# Reading a nanobody interface through its side chains

The starting design is a 124-residue nanobody that sets all three CDRs against a Halobacterial output domain-containing protein from the Rhizobium/Agrobacterium group. The target sequence may be just one domain of that protein.

Target: MINPREQVISCFNERGSVVTIIKAMRKPDPDAVDEAPLTVIYYTVDGYLVELLPDGNFEIVLTREKLTRAK

Starting design: QVQLQESGGGLVQAGDSLRLSCAASGRTSSILAMGWFRQAPGKEREFVAGITVAVDIAHYADFVKGRFTISRDNVKNTVYLQMNSLKPEDTAVYYCAAAVLTRGSPRGLEYAYWGQGTQVTVSS

Predicted starting complex, target first:
């Protein structure tokens, strides 16, 4: 069972706007075998990949824009 | 790997509603989002609405203005587009699409799987 509360993360971008991040457990590509382990993937609701940083904040991979966790 | 089948298109009058359906099958465990696009004759394909698979969060193109609602049935692997207050300019072929993580993509996620499309025609 997926835990819905762990899959939505609210952040602020550098302009102060809210950015919603999805944490998902998915296969890393569609050709992966069924037995392949799921991986944690973070992305914005409009489809930009994000990376979790060591300090607990996020970064949009494409733009390097920092996202500050709202909690 | 992933097959998408749209249904629910048709001919309607302005002001009417339609509900489109898209069933996903195959290796669906890699899908991160599903969406609807449309293409009118002589125009480029354009995004309509998308929904994240993990938590069912929707986002919409500006022209939707609250008229369309995307939703998903997790049990059936089906996504829906409820289209209300239809206008003649909504006339187009509507395509279902599924987004996956694509290595080397600038955004990370790309809509890599597409249905064959279903026609929606709105007469005045």
């Amino acid at each position: 069972m997926i835990n819905p509360r762990e899959q939505v993360i609210s952040c602020f971008n550098e302009r102060g706007s809210v950015v919603t991040i999805i944490k998902a457990m998915r296969k890393p590509d569609p050709d992966a075998v069924d037995e392949a382990p799921l991986t944690v993937i973070y992305y914005t609701v409009d489809g930009y990949l994000v990376e979790l940083l060591p300090d607990g904040n996020f970064e949009i991979v494409l733009t390097r824009e920092k996202l500050t966790r709202a909690k | 790997q992933v097959q998408l089948q749209e249904s629910g298109g048709g001919l309607v009058q302005a002001g009417d509603s339609l509900r489109l359906s898209c069933a996903a099958s195959g290796r669906t465990s890699s899908i991160l989002a599903m969406g609807w696009f449309r293409q009118a004759p002589g125009k480029e394909r354009e995004f309509v609405a998308g929904i994240t698979v993990a938590v069912d969060i929707a986002h919409y193109a500006d022209f939707v203005k609250g008229r369309f609602t995307i939703s998903r049935d997790n049990v059936k692997n089906t996504v829906y587009l409820q289209m209300n207050s239809l206008k003649p300019e909504d006339t187009a072929v509507y395509y279902c699409a599924a987004a996956v993580l694509t290595r080397g993509s600038p955004r990370g996620l790309e809509y890599a799987y597409w249905g064959q499309g279903t026609q929606v025609t709105v007469s005045s």

Every structure and outcome here comes from computational prediction, and none from experiment. Numbering runs sequentially along each chain, not by an antibody scheme, and replacements are always in the binder.

In CDR1, L32 rests on target strand residues R26, I41 and Y43, while R27 forms a salt bridge with target D34. In CDR2, T52, V55 and I57 share a mostly nonpolar patch made of target V8, I22 and V45. CDR2's H59 and CDR3's R107 hydrogen-bond to the backbone of the target loop running from V45 to L49.

This design is the first baseline. Each new design is built on the baseline and compared with it, and takes over only if it is predicted to be better.

## CDR1 and CDR2 against the strands

The first design is L32G+L101T. Besides its packing, L32 hydrogen-bonds through its backbone to target Y43, while CDR3's L101 only grazes target P28, P30, I41 and L49. The variant is predicted to associate far less readily than the baseline, and no reliable pose emerges. Both replacements remove nonpolar surface, which could explain the loss, but their shares can't be separated.

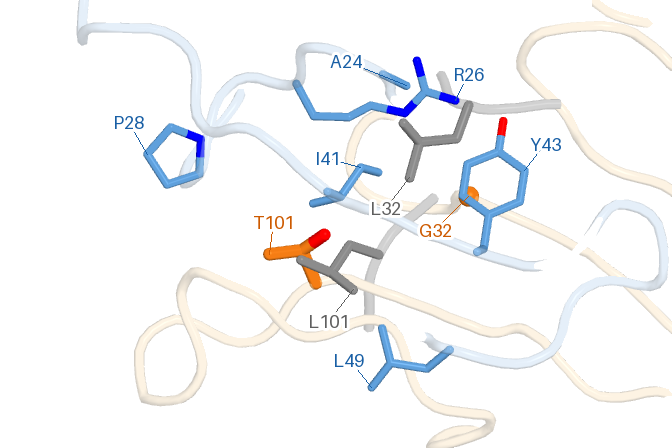
L32G+L101T near target R26, P28, I41, Y43 and L49, with old side chains gray, new ones orange and target residues blue. Here and below, any dashes link polar atoms that lie close in one sampled model; the description keeps to bonds found in a majority of the models.

T52G changes a CDR2 threonine that lies against target I22 and V45. Carrying it, the binder is predicted to bind far worse, with no convincing placement. Glycine probably leaves a gap over those two aliphatic side chains, and it may also loosen the loop.

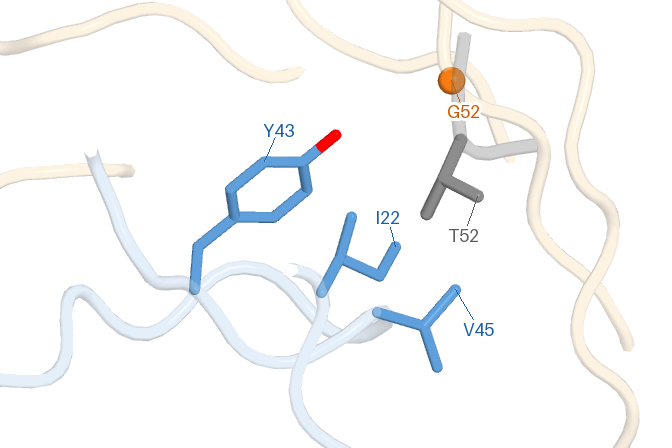
T52G with target I22, Y43 and V45.

L32V changes only the leucine on target R26, I41 and Y43. The variant's predicted affinity falls sharply, and its pose is uncertain. Valine is still hydrophobic, but it is shorter and branches next to the backbone, so this site seems to care about shape as well as greasiness.

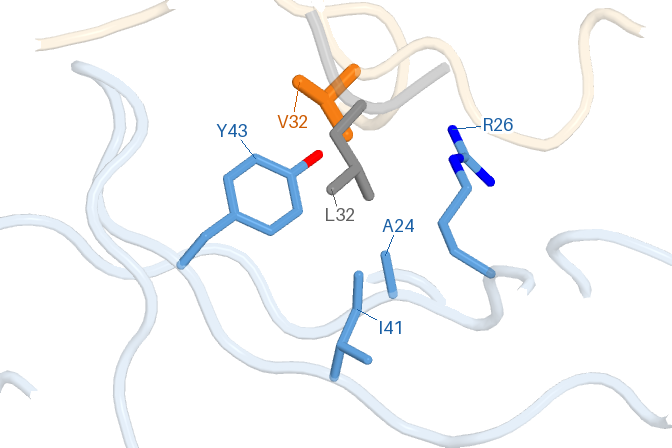
L32V with target A24, R26, I41 and Y43.

## The CDR2 patch around target V8 and I22

V55S replaces a valine that contacts target Q7, V8 and I22. Introducing it greatly lowers predicted affinity and leaves no dependable pose. Serine is smaller and more polar, and likely offers too little carbon surface to cover target V8 and I22.

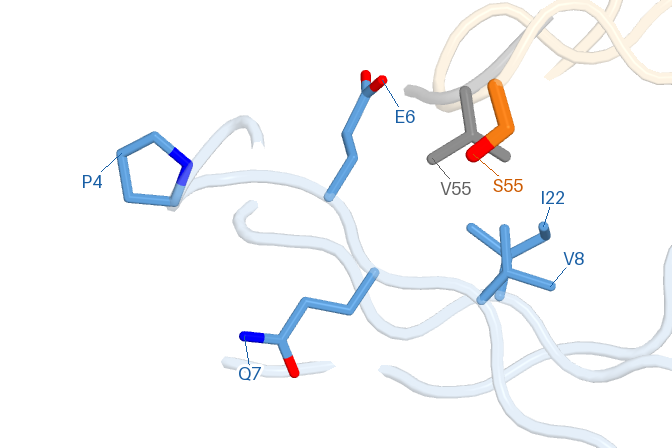
V55S with target E6, Q7, V8 and I22.

I57Q alters the isoleucine resting on target V8 and V45. This variant is predicted to associate more readily, and it becomes the baseline. Q57 keeps both contacts and reaches target I22 too. Elsewhere, binder A54 now meets target A24, V55 meets target E6, and P106 meets target L62. Glutamine's longer chain may lay its methylenes across the patch while leaving the amide near water, so a polar residue can be useful on a nonpolar surface.

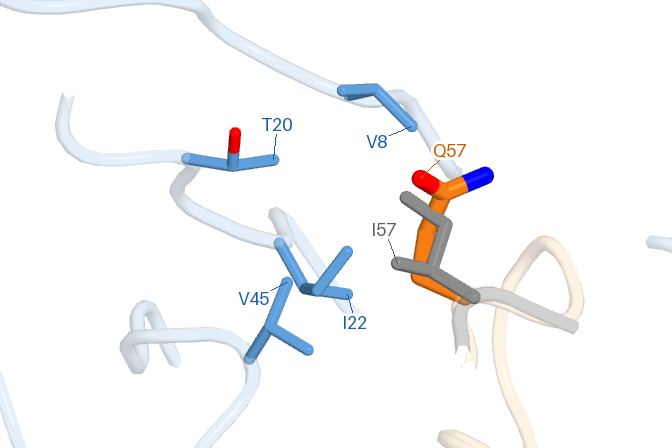
I57Q with target V8, T20, I22 and V45.

In V55T+D56N, the valine being replaced touches target E6, Q7, V8 and I22, while the aspartate has no lasting contact. With this pair, the binder is expected to bind much worse, and it can't be placed with confidence. Threonine swaps one of valine's methyls for a hydroxyl, which may sit badly in this loop as it stands, though D56N could also contribute.

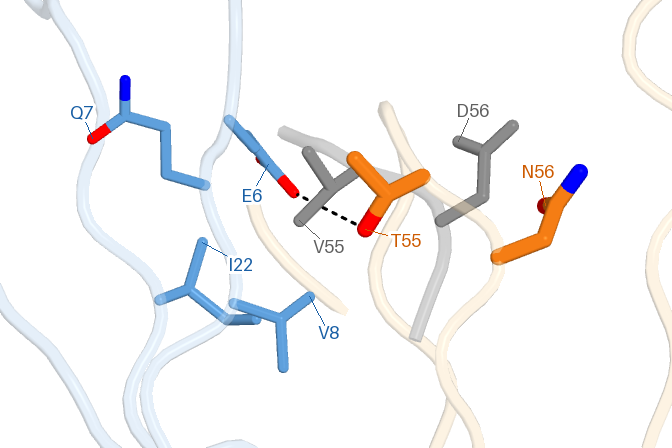
V55T+D56N with target E6, Q7, V8 and I22.

V55T+Y113F changes the same valine along with a CDR3 tyrosine that leans on target P30. Predicted affinity drops steeply, again without a trustworthy pose. Since the two designs share V55T, it is the likelier cause on this baseline, although it hasn't been tried alone.

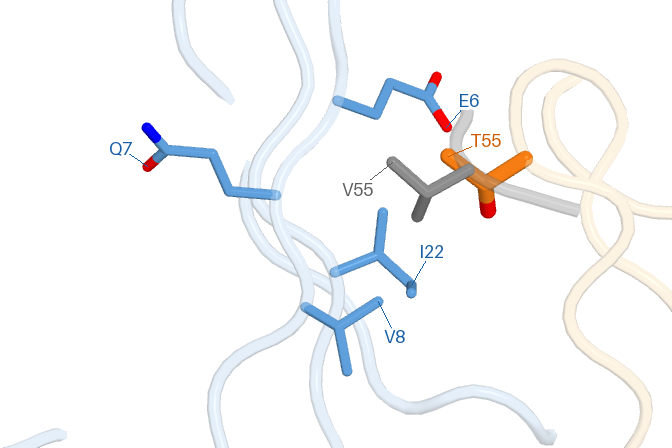
V55T with target E6, Q7, V8 and I22.

Q57E+L101I changes the glutamine on target V8, I22 and V45 and the leucine on target P28 and L49. Introducing the pair lowers predicted affinity. E57 keeps the same partners, I101 holds target P28 but trades L49 for I41, and binder L109 picks up target L49. A charge beside nonpolar side chains may be costly to shield from water, but the CDR3 rearrangement could equally be responsible.

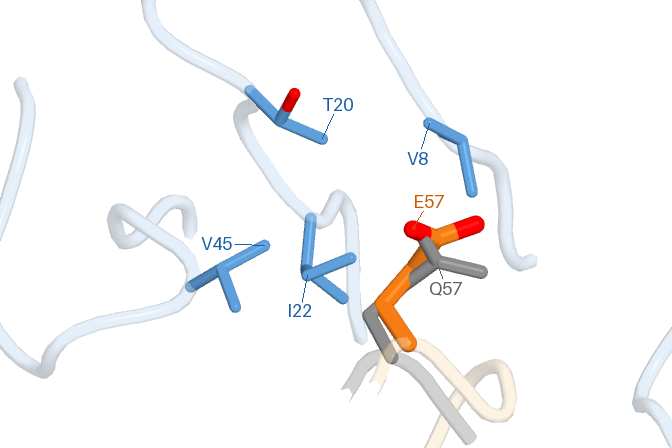
Q57E with target V8, T20, I22 and V45.

## Loop residues around the main contacts

S105G removes a CDR3 side chain that has no consistent contact with the target. The variant is predicted to associate far less readily, and no credible pose results. Contacts don't explain this. Glycine's extra freedom may unsettle the loop that presents binder R107.

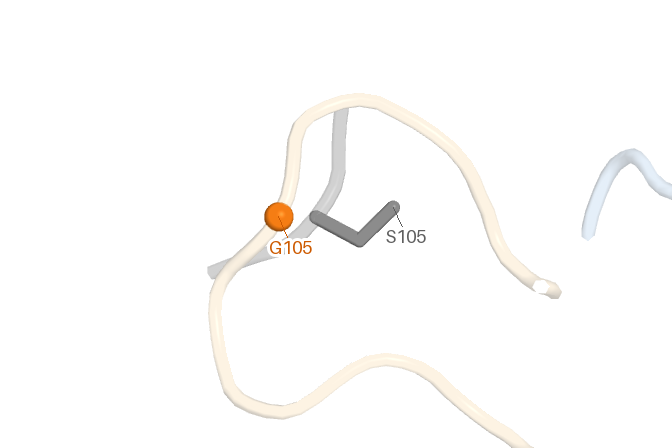
S105G, with no target residue close enough to draw.

S29N+V53G changes two loops. CDR1's S29 rests against target K27 and shares a backbone-to-backbone hydrogen bond with it, while CDR2's V53 just brushes target R26 and Y43. Carrying both, the binder is predicted to bind far worse and has no well-defined position. Asparagine might disturb the backbone pairing, or losing the valine might leave CDR2 unsupported.

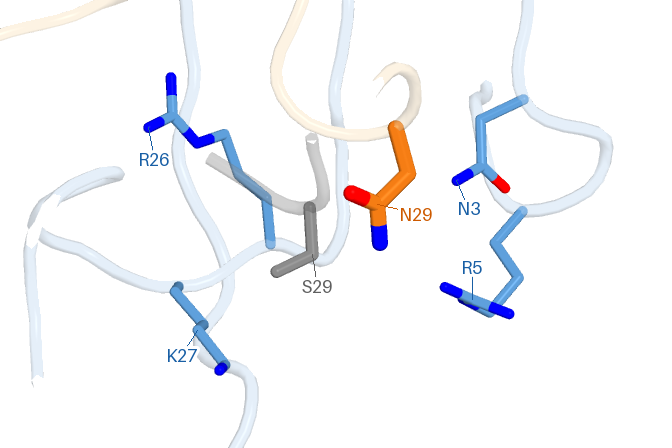
S29N with target N3, R5, R26 and K27.

A54G+V55T changes neighbors in CDR2, where A54 touches target E6 and A24, and V55 touches target E6, Q7, V8 and I22. Predicted affinity increases, and this design, which retains Q57, becomes the baseline.

G54 has only a faint contact with target E6, and T55 keeps E6, V8 and I22. In CDR3, L101 gains target I41 and loses P28, R107 gains target G47, and P106 lets go of target L62. V55T fared badly in both designs that kept A54, so glycine may let the loop bend to accommodate the hydroxyl. A54G is not tested alone, however, so the gain belongs to the pair.

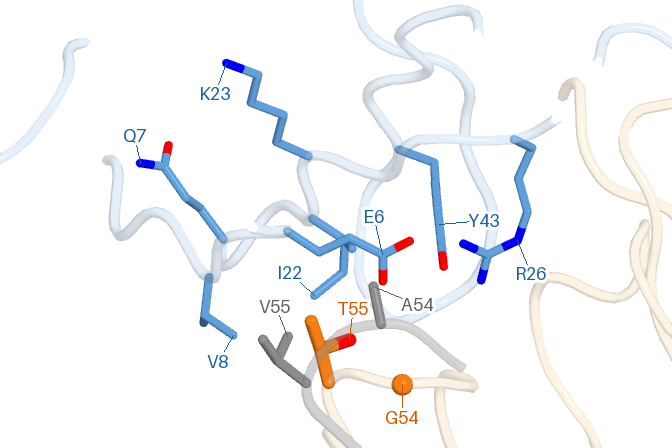
A54G+V55T with target E6, Q7, V8, I22, R26 and Y43.

## The CDR1 contact and the interface rim

L32I swaps the leucine on target R26, I41 and Y43 for its isomer. Introducing it cuts predicted affinity severely, and the pose becomes unreliable. The size is unchanged, so shape is the likely issue: like valine, isoleucine branches at the beta carbon, whereas leucine branches one carbon farther out.

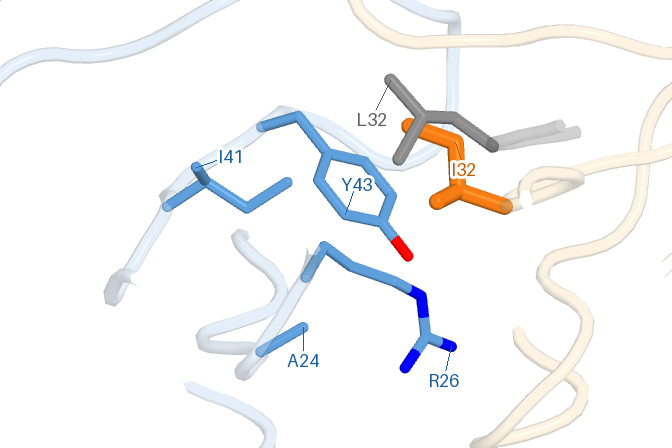
L32I with target A24, R26, I41 and Y43.

Y113F removes the hydroxyl from a tyrosine that, on this baseline, makes no persistent target contact. The variant is predicted to associate about as readily as the baseline, which stays in place. F113 makes no stable contact either, so the hydroxyl appears dispensable. That supports suspecting V55T in the earlier V55T+Y113F design, though the baseline differs.

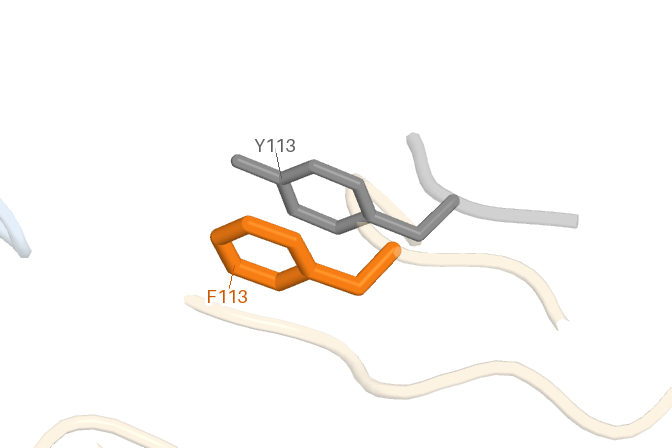
Y113F, with no target residue within drawing range.

L32F puts an aromatic ring where leucine meets target R26, I41 and Y43. Carrying it, the binder is predicted to bind worse, though the drop is smaller than for valine or isoleucine. F32 touches the same residues, but its backbone hydrogen bond to target Y43 is gone, and binder L101 loses target I41. Phenylalanine branches where leucine does, which may preserve the pose, while its bulk probably crowds the site.

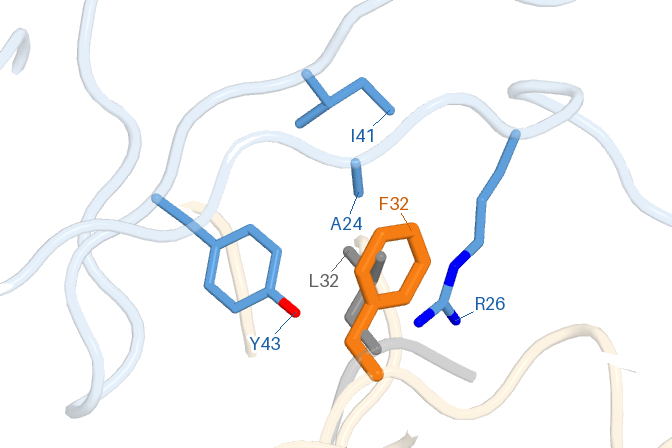
L32F with target A24, R26, I41 and Y43.

S105G is now tried on the baseline containing G54 and T55, where the serine still has no regular target partner. Predicted affinity decreases sharply. G105 has none either, but the pose shifts: L32 loses target I41, R107 loses target G47, and L101 trades target L49 for P28. Similar outcomes on two baselines suggest that the serine helps maintain CDR3's shape.

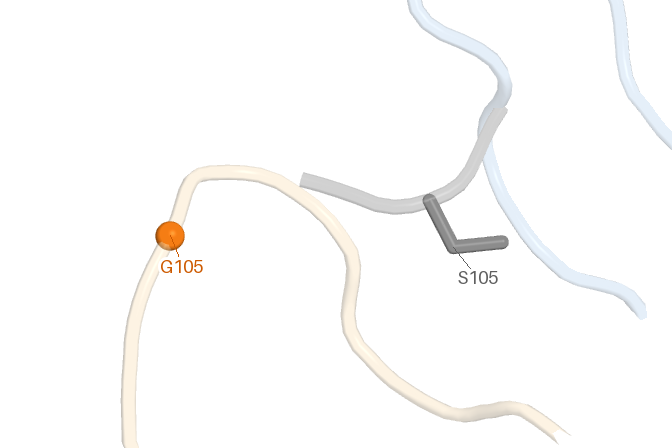
S105G with the old binder overlaid on the variant's pose, and no target residue near enough to draw.

P106F replaces a CDR3 proline that only skims target L62. Introducing it lowers predicted affinity by a wide margin, leaving no confident placement. So light a contact hardly accounts for that. Proline's ring restricts the backbone, and the loop may need that restraint or lack room for a larger side chain.

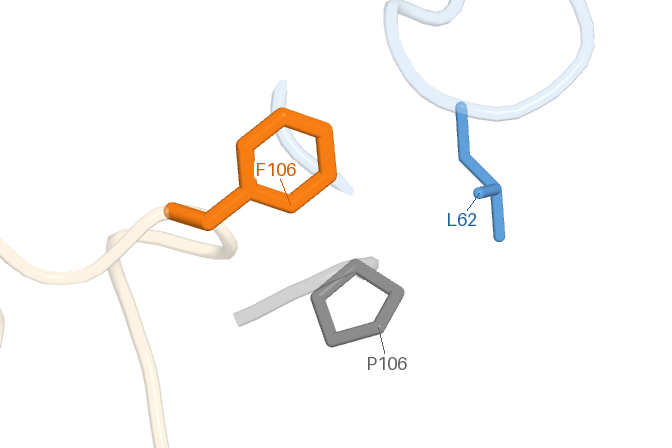
P106F near target L62, with the variant overlaid on the baseline's pose.

T55M+P106I changes that same proline together with the threonine on target E6, V8 and I22. The variant is predicted to associate far less readily, and its pose is unresolved. Methionine may be too long for the CDR2 site, but losing the proline could be enough by itself, given the P106F result.

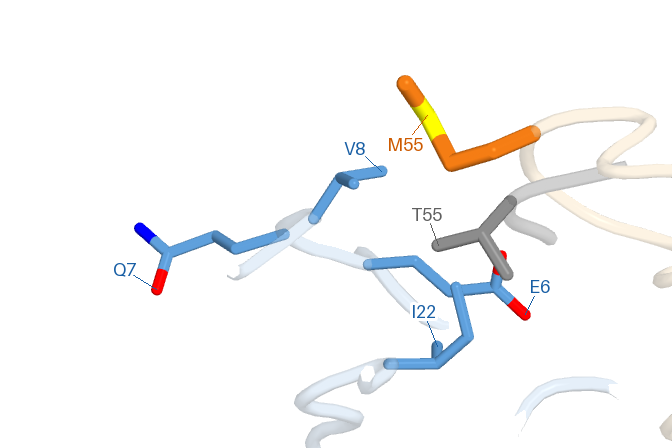
T55M with target E6, Q7, V8 and I22.

T102L+Y113F changes two CDR3 residues, neither in steady touch with the target. Carrying both, the binder is predicted to bind like the baseline, and the pair isn't kept. L102 finds no partner, F113 settles on target P30, and binder L101 loses target I41. Those changes may offset each other or simply matter little.

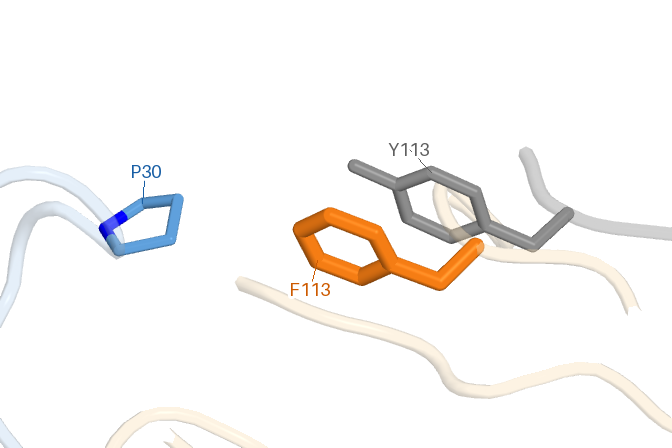
Y113F with target P30.

D56N+T102L removes a negative charge from CDR2 and adds nonpolar bulk to CDR3, both at positions without sustained target contact. Predicted affinity is roughly maintained, so the baseline stands. Neither new side chain engages the target, which probably explains the tolerance and makes D56N a less likely cause of the earlier V55T+D56N loss.

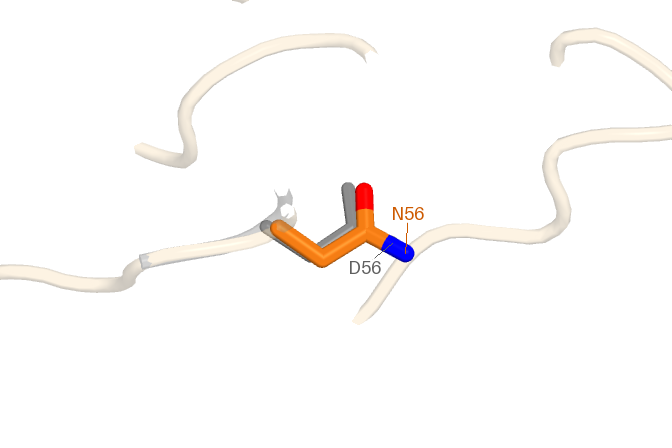
D56N, with no target residue close enough to show.

## The whole interface

The best design overall carries A54G+V55T+I57Q. It is predicted to bind far better than the starting design, with moderate confidence in the modelled interface. Compared with the start, binder R27 rests on target P30 instead of pairing with D34, and backbone hydrogen bonds now join V53 to target R26 and L109 to target G47.

Final design: QVQLQESGGGLVQAGDSLRLSCAASGRTSSILAMGWFRQAPGKEREFVAGITVGTDQAHYADFVKGRFTISRDNVKNTVYLQMNSLKPEDTAVYYCAAAVLTRGSPRGLEYAYWGQGTQVTVSS

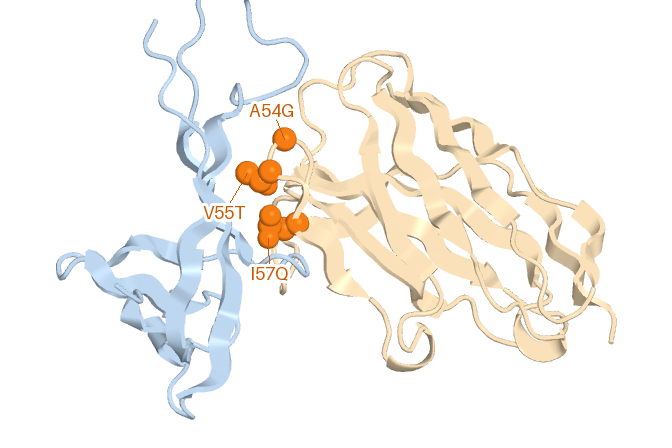
The final complex, with the target pale blue, the binder pale orange and the side chains that differ from the start as orange spheres.

The predictions favor leucine at binder position 32, against target R26, I41 and Y43. Beta-branched side chains fare very badly there, and an aromatic ring costs less but still falls short. Over target V8, I22 and V45, they favor threonine at 52, a compact branched residue at 55, and long, neutral glutamine at 57. Threonine at 55 is favored only alongside G54. They argue against glycine at 52 and serine at 55 and, less certainly, against a negative charge at 57.

The modelled interface also holds the target's V45 to L49 loop through hydrogen bonds from binder H59, R107 and L109, though those positions are never varied. Nearby, the predictions favor keeping S105 and P106 despite their scant contact, probably for the sake of loop shape. Positions 56, 102 and 113 tolerate the replacements tried on the final baseline, but offer no predicted gain.